# A nanobody at the surface of a bacterial SPOR domain-containing protein

The target was a bacterial SPOR domain-containing protein: MPDTSKIINGKKFMWDFVIYESKKEAQDLMQKFKDDGFEVELIEEENKYLLYTRRVVTEIVVEGEAPV

The starting nanobody, numbered sequentially along its chain: DVQLVESGGGLVQPGGSLRLSCAASGDILVPLPFGWYRQAPGKQRELVATISLYGIANYADSVKGRFTISRDNAKNTVYLQMNSLRPEDTAVYYCNAHIFTGPDELGEYWGQGTLVTVSS

This is the structural model for those sequences.
Amino acid sequence: MPDTSKIINGKKFMWDFVIYESKKEAQDLMQKFKDDGFEVELIEEENKYLLYTRRVVTEIVVEGEAPV
Amino acid sequence: DVQLVESGGGLVQPGGSLRLSCAASGDILVPLPFGWYRQAPGKQRELVATISLYGIANYADSVKGRFTISRDNAKNTVYLQMNSLRPEDTAVYYCNAHIFTGPDELGEYWGQGTLVTVSS
Repeated sequence: MPDTSKIINGKKFMWDFVIYESKKEAQDLMQKFKDDGFEVELIEEENKYLLYTRRVVTEIVVEGEAPV
Repeated sequence: DVQLVESGGGLVQPGGSLRLSCAASGDILVPLPFGWYRQAPGKQRELVATISLYGIANYADSVKGRFTISRDNAKNTVYLQMNSLRPEDTAVYYCNAHIFTGPDELGEYWGQGTLVTVSS
């Protein structure tokens, strides 16, 4: 099981609890997180992709597609 | 203060179904993942299912095809639909969440647990 948190550039990030098999899917979700006010780091481990997120704003700003 | 409140446990016969609920309340900004864990007597707590903020779910192999995790972000609530229950699913089920409570404020929270008993 991946680490639930990591220190990246001196800041604590939280795994989103998804193991992405596709880099494209990980990148799409990474952008969605960023649009919603998160700082996000994409990490490749054992041919899988992980998103580590950090909240940087107090509100969620949803642009583009609505979550469904 | 943040609270996770579970409900929906009980006694059910093999092959039956139950639906668990867990609501997050308090001074919260956004729950990230929710998770369901379970602990059977004499065993270590194990992961059952997780669901991301955007609805992407993962399951333990032992429950795939029988359990479904879902969430209602407007209510900060996570659900676990348990179908085709077996005696080995008997355990206390715990809700878990990692919740941002403000800018750069992240905590891990657990519910008190709800007992599921699958027995004839």

All structures and binding outcomes below came from computation, and none was measured.

## CDR2 and its surroundings

The first mutant carried Tyr54→Arg in CDR2. The tyrosine had packed against the target's helical residues Leu29, Lys32 and Phe33 and hydrogen-bonded to its Asp36. Put simply, the replacement was predicted to make the binder hold the target far less tightly. No reliable bound arrangement emerged. Arginine could in principle pair with aspartate, but probably made a poor substitute for a flat ring on this largely nonpolar patch.

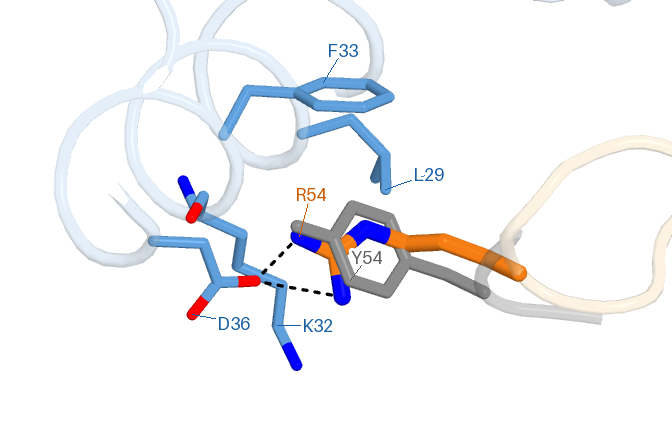
Tyr54→Arg beside target Leu29, Lys32, Phe33 and Asp36, with the old side chain gray, the new one orange and target residues blue. Each close-up shows one of several predicted models, with close polar atoms joined by dashes; the text follows the consensus of the predictions, so the two can differ.

Tyr54→Leu exchanged the same helix-contacting ring for an aliphatic side chain. The predicted binding was much looser than that of the running best, still the starting design. Again the complex could not be modelled with confidence. Hydrophobicity alone seemed insufficient, since leucine lacks both the ring and the hydroxyl.

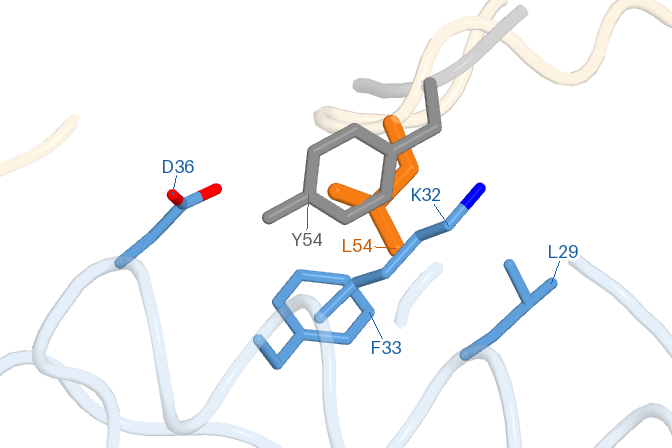
Tyr54→Leu beside target Leu29, Lys32, Phe33 and Asp36.

The next mutant combined Phe34→Met in CDR1 with Leu53→Tyr in CDR2. Phe34 had made no lasting target contact, while Leu53 had touched the target's Phe38. Carrying both replacements, the binder formed a stronger predicted interaction and became the running best. Met34 also lacked steady contact, but Tyr53 reached both Phe33 and Phe38 of the target, and the binder's Tyr54 gained a hydrogen bond to the backbone of target Lys32. Aromatic packing was a plausible explanation, although neither replacement was tested alone.

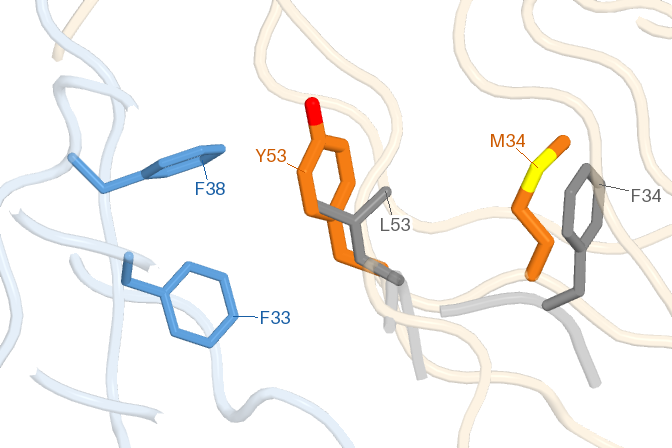
Leu53→Tyr and Phe34→Met, with target Phe33 and Phe38.

Tyr53→Leu was then paired with Ile56→Phe. Tyr53 had rested on the target's Phe33 and Phe38, and Ile56 on its Val18. Of the two designs, the running best was the better predicted binder. Leu53 kept both partners, and Phe56 added target Tyr20, Glu25 and Leu29, but the new hydrogen bond from the binder's Tyr54 disappeared, along with some packing elsewhere. Wider contact at one position may have disturbed the fit at others.

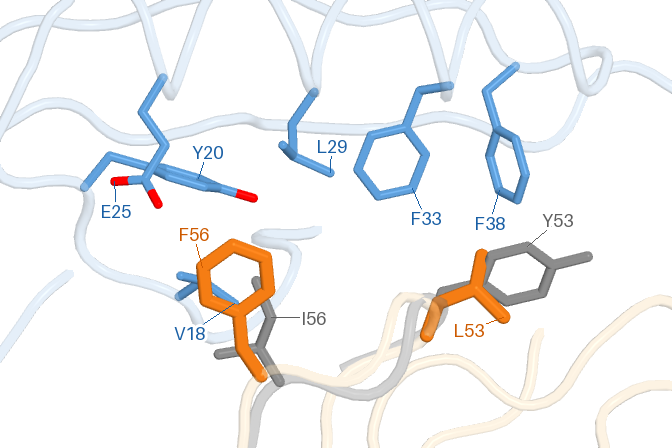
Ile56→Phe and Tyr53→Leu, with target Val18, Tyr20, Glu25, Leu29, Phe33 and Phe38.

## The CDR1 loop

Pro33→Leu replaced a CDR1 proline that had lain against the target's Met14, Asp16 and Phe17. Its predicted effect on binding was a large improvement, and this mutant became the running best. Leu33 touched only Phe17, while the binder's neighboring Leu32 moved from target Met14 and Phe38 to Asp16, Phe17 and Phe33. Removing proline's backbone constraint may have let the loop settle more comfortably, with leucine supplying a suitable nonpolar partner for Phe17.

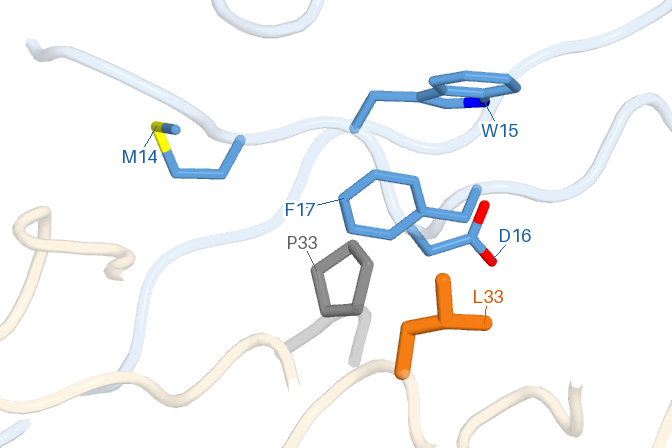
Pro33→Leu near target Met14, Trp15, Asp16 and Phe17.

Leu29→Lys changed a binder residue that had packed against the target's Arg55 and Val57. In short, the binder was expected to grip much less tightly. Lys29 found no stable partner, probably because it gave up compact nonpolar packing and brought a positive charge near the arginine.

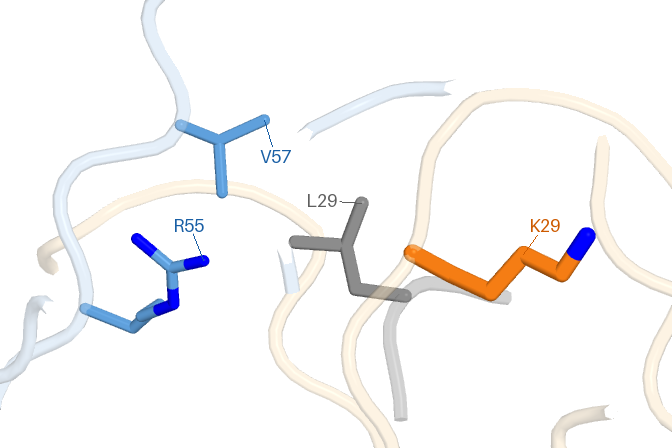
Binder Leu29→Lys near target Arg55 and Val57.

Leu33→Trp enlarged the binder side chain that rested on target Phe17. The model placed this mutant far below the running best in binding strength. Trp33 still touched Phe17, so the contacts did not explain the loss. The indole may have been too bulky for the space.

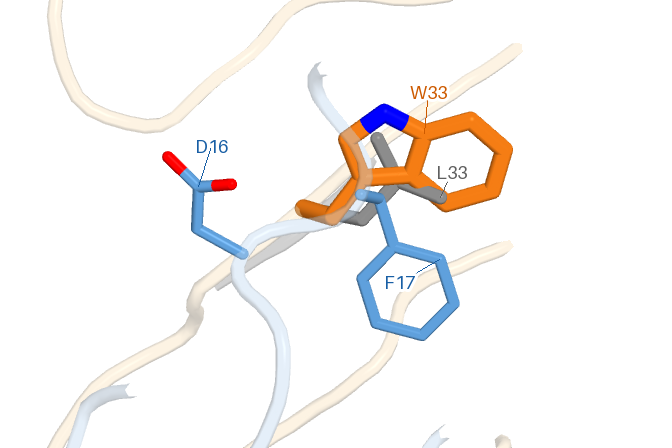
Leu33→Trp near target Asp16 and Phe17.

## Side chains across the three loops

Tyr54→Thr was combined with Phe100→Leu in CDR3. Tyr54 had packed on the target helix and hydrogen-bonded to its Asp36 and backbone, while Phe100 had touched target Met14, Phe38, Arg54 and Arg55. With these replacements, the modelled interaction was weaker than that of the running best. Thr54 retained packing on target Leu29 and Phe33 but no hydrogen bonds, and Leu100 reached only Met14. The binder's Tyr53 took over a hydrogen bond to Asp36, perhaps partly compensating. Either smaller side chain could have caused the decline.

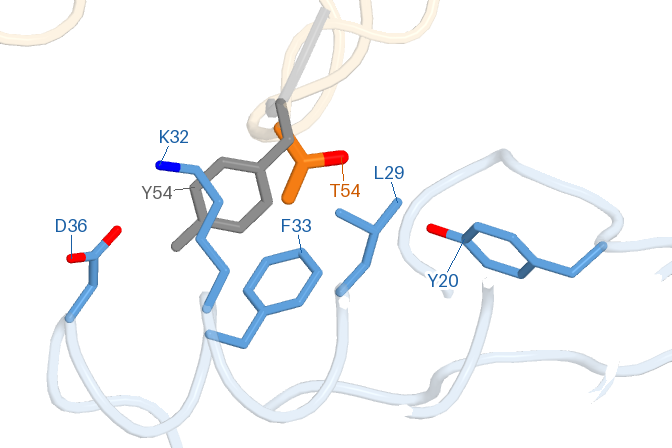
Tyr54→Thr near target Tyr20, Leu29, Lys32, Phe33 and Asp36.

Leu29→Ile substituted an isomer for the binder leucine beside target Arg55 and Val57. Between this mutant and the running best, the prediction favored the running best. Ile29 kept both contacts, although the binder's Pro103 lost touch with Val57. Branching closer to the backbone may have altered the fit between the loops.

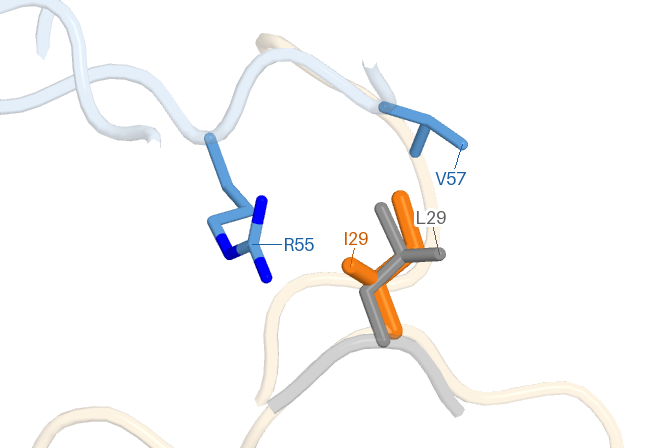
Binder Leu29→Ile near target Arg55 and Val57.

His98→Ile replaced a CDR3 histidine that had packed against target Phe17. This sharply reduced predicted binding. Ile98 still met Phe17, but other contacts vanished, including a backbone hydrogen bond between the binder's Pro103 and the target's Arg55. The flat, polar histidine may have helped to position the surrounding loops.

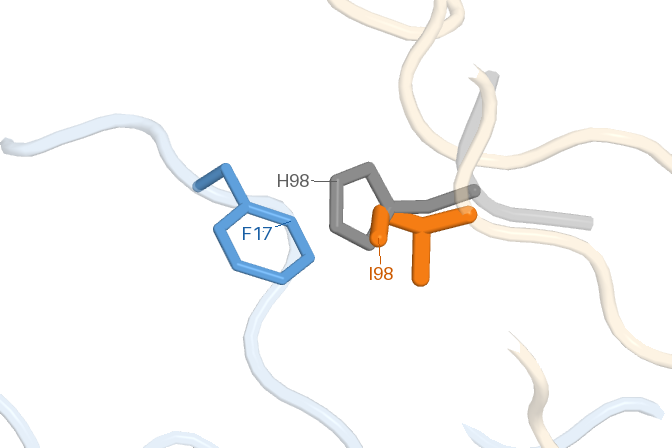
His98→Ile beside target Phe17.

Tyr53→Trp enlarged the CDR2 ring that had spanned the target's Phe33 and Phe38. Simply stated, the mutant was computed to bind far less tightly. Trp53 kept Phe33 but lost Phe38, suggesting that the larger ring could not sit against both.

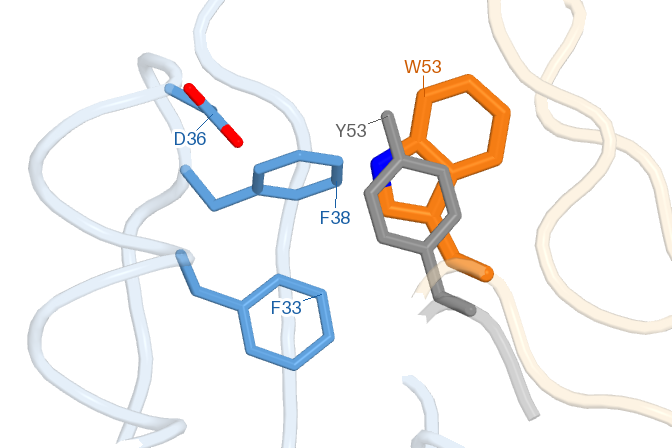
Tyr53→Trp near target Phe33, Asp36 and Phe38.

## The leucines of CDR1 and CDR3

Leu32→Ala shortened the CDR1 side chain that had contacted target Asp16, Phe17 and Phe33. Predicted binding was far looser than for the running best. The model found no dependable placement for the binder, which suggested that Leu32 filled a hydrophobic space that a methyl group could not.

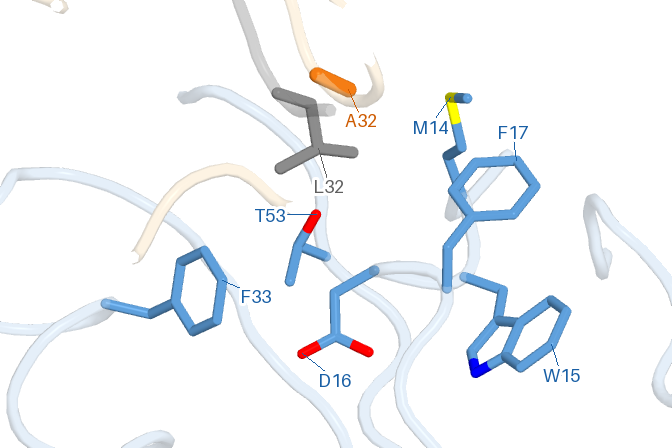
Leu32→Ala among target Met14, Trp15, Asp16, Phe17, Phe33 and Thr53.

Leu106→Gly removed a CDR3 side chain that had covered target Met14 and Phe17. Carrying glycine, the binder made a weaker computed interaction than the running best. Gly106 formed a backbone hydrogen bond to target Lys12, and the binder's Leu32 shifted back toward Met14 and Phe38. The new bond apparently did not repay the lost packing and added flexibility.

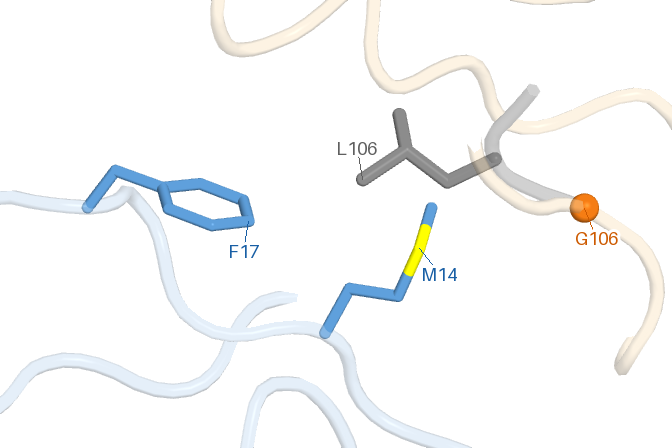
Leu106→Gly near target Met14 and Phe17.

Leu32→Ile changed the shape, but not the size, of the binder residue facing target Asp16, Phe17 and Phe33. Of the two, the running best was expected to bind better. Ile32 kept Asp16 but traded the others for Met14 and Phe38, and the CDR3 contacts rearranged. Together with the alanine result, this implied that both bulk and branching mattered here.

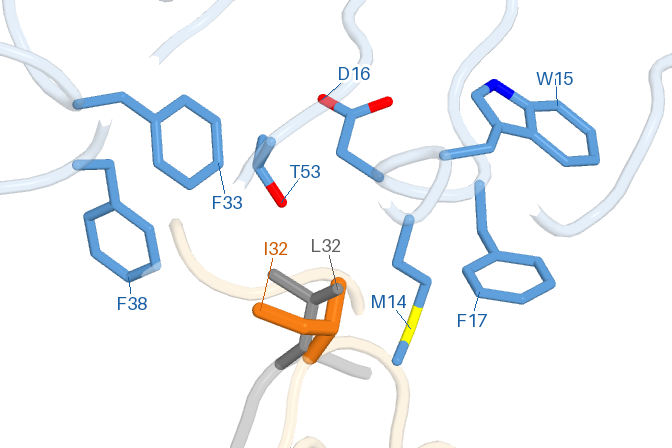
Leu32→Ile among target Met14, Trp15, Asp16, Phe17, Phe33, Phe38 and Thr53.

Leu29→Tyr put a ring where the binder's leucine had met target Arg55 and Val57. The effect on modelled binding was a large reduction. Tyr29 preserved both contacts, but the binder's Leu32 lost target Asp16 and Phe33, and Pro103 lost its backbone hydrogen bond to Arg55. The extra bulk probably displaced neighboring parts of the binder.

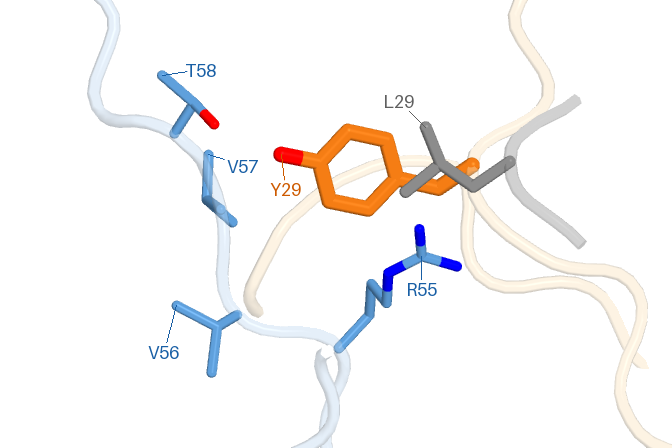
Binder Leu29→Tyr near target Arg55, Val56, Val57 and Thr58.

Leu29→Asn offered target Arg55 and Val57 a polar group of roughly leucine's size. Put simply, the binder was predicted to hold on less tightly. Asn29 touched Arg55 but not Val57, a poor partner for an amide. Across the replacements here, changes in shape or polarity appeared costly, and charge or bulk more so.

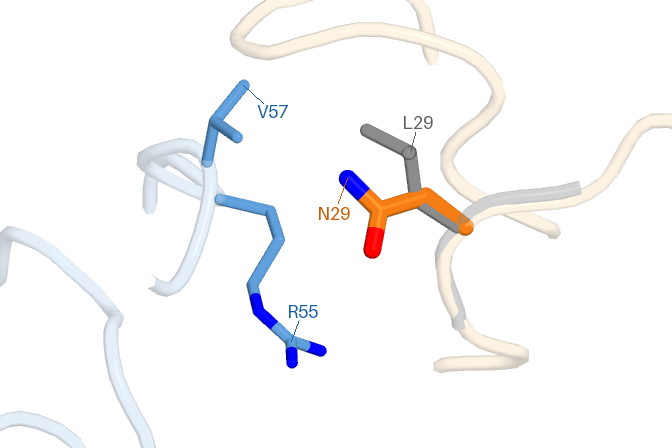
Binder Leu29→Asn near target Arg55 and Val57.

## Position 100 and the target's basic residues

Tyr53→Leu was next combined with Phe100→Tyr. Tyr53 had contacted target Phe33 and Phe38, and Phe100 had contacted Met14, Phe38, Arg54 and Arg55. This mutant's predicted binding was much looser than that of the running best. Leu53 kept its partners, while Tyr100 lost Arg54 and hydrogen-bonded to the side chain and backbone of target Thr53. The binder's Leu29 and Val30 both lost target Arg55. Satisfying the hydroxyl may have shifted the binder, but the two replacements could not be judged separately.

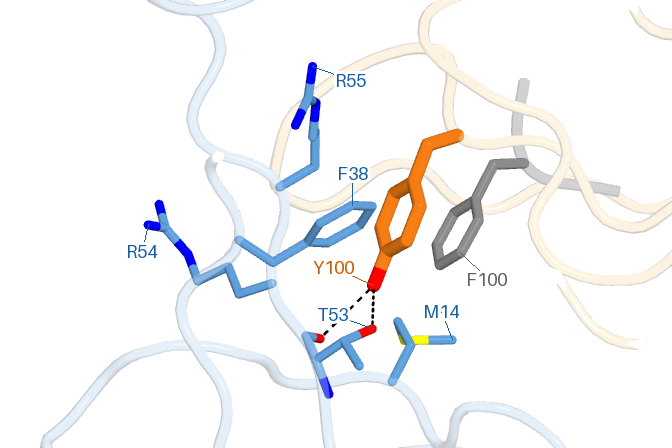
Phe100→Tyr among target Met14, Phe38, Thr53, Arg54 and Arg55.

Phe100→Arg alone replaced the ring that had lain among target Met14, Phe38, Arg54 and Arg55. Carrying arginine, the binder formed a stronger predicted interaction and became the running best. Arg100 hydrogen-bonded to the backbone of target Lys12 and packed against Arg54 and Val56, while the binder's Pro103 gained a backbone hydrogen bond to Arg54. These gains apparently outweighed the proximity of two positive charges, perhaps because flat guanidinium groups can stack.

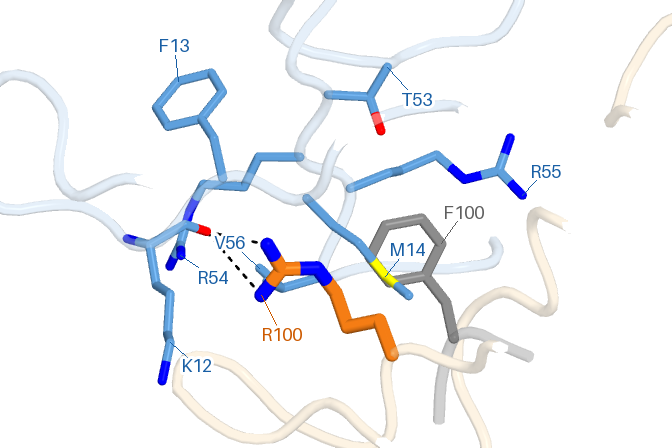
Phe100→Arg among target Lys12, Phe13, Met14, Thr53, Arg54, Arg55 and Val56.

Arg100→Lys kept the charge of the residue that had bonded to the target's Lys12 backbone and packed against its Arg54 and Val56. Of the two designs, the running best was by far the better predicted binder. Lys100 touched only target Met14, and the binder's Leu106 lost target Ser5 and Lys12, although Asp104 gained a salt bridge to Arg54. Arginine's advantage therefore seemed to lie in its shape and hydrogen bonding rather than in charge alone.

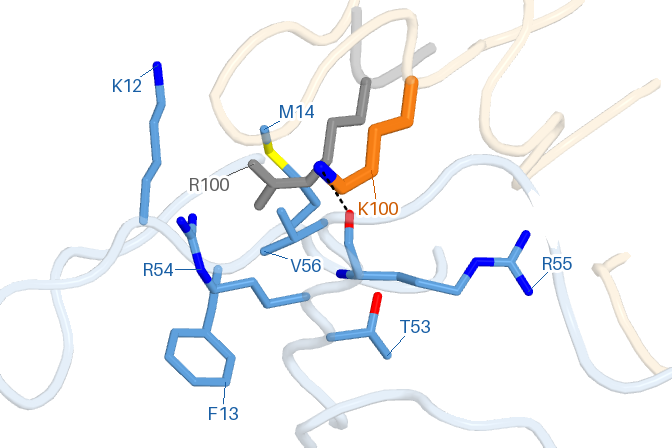
Arg100→Lys among target Lys12, Phe13, Met14, Thr53, Arg54, Arg55 and Val56.

## What the target asks of a binder

The best design overall carried Pro33→Leu, Phe34→Met, Leu53→Tyr and Phe100→Arg. Its interface was modelled with confidence, and it was predicted to bind far better than the starting nanobody.

Its sequence was: DVQLVESGGGLVQPGGSLRLSCAASGDILVPLLMGWYRQAPGKQRELVATISYYGIANYADSVKGRFTISRDNAKNTVYLQMNSLRPEDTAVYYCNAHIRTGPDELGEYWGQGTLVTVSS

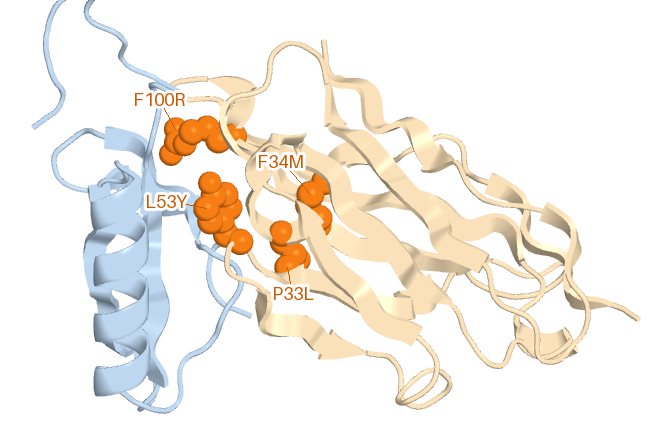
The final complex, with the target pale blue, the binder pale orange and the side chains that differ from the start as orange spheres.

In CDR2, the predictions favored tyrosine at position 54, packing on the target helix and hydrogen-bonding to its Asp36 and backbone. Tyrosine at 53 spanned target Phe33 and Phe38, although its advantage over leucine was never isolated. In CDR1, they favored leucines at 29, 32 and 33, facing target Val56, Met14 and Phe17 respectively in the final model. In CDR3, they favored histidine at 98 against target Phe17, arginine at 100 reaching the target's Lys12 backbone, and leucine at 106 over its Met14.

The predictions argued against oversized rings at binder positions 29, 33 and 53, lysine at 29 or 100, and stripping the side chains from 32 or 106. Even exchanging leucine for isoleucine at 29 or 32 carried a predicted cost. What they favored was closely fitted, mostly nonpolar packing, supported by a few well-placed hydrogen bonds.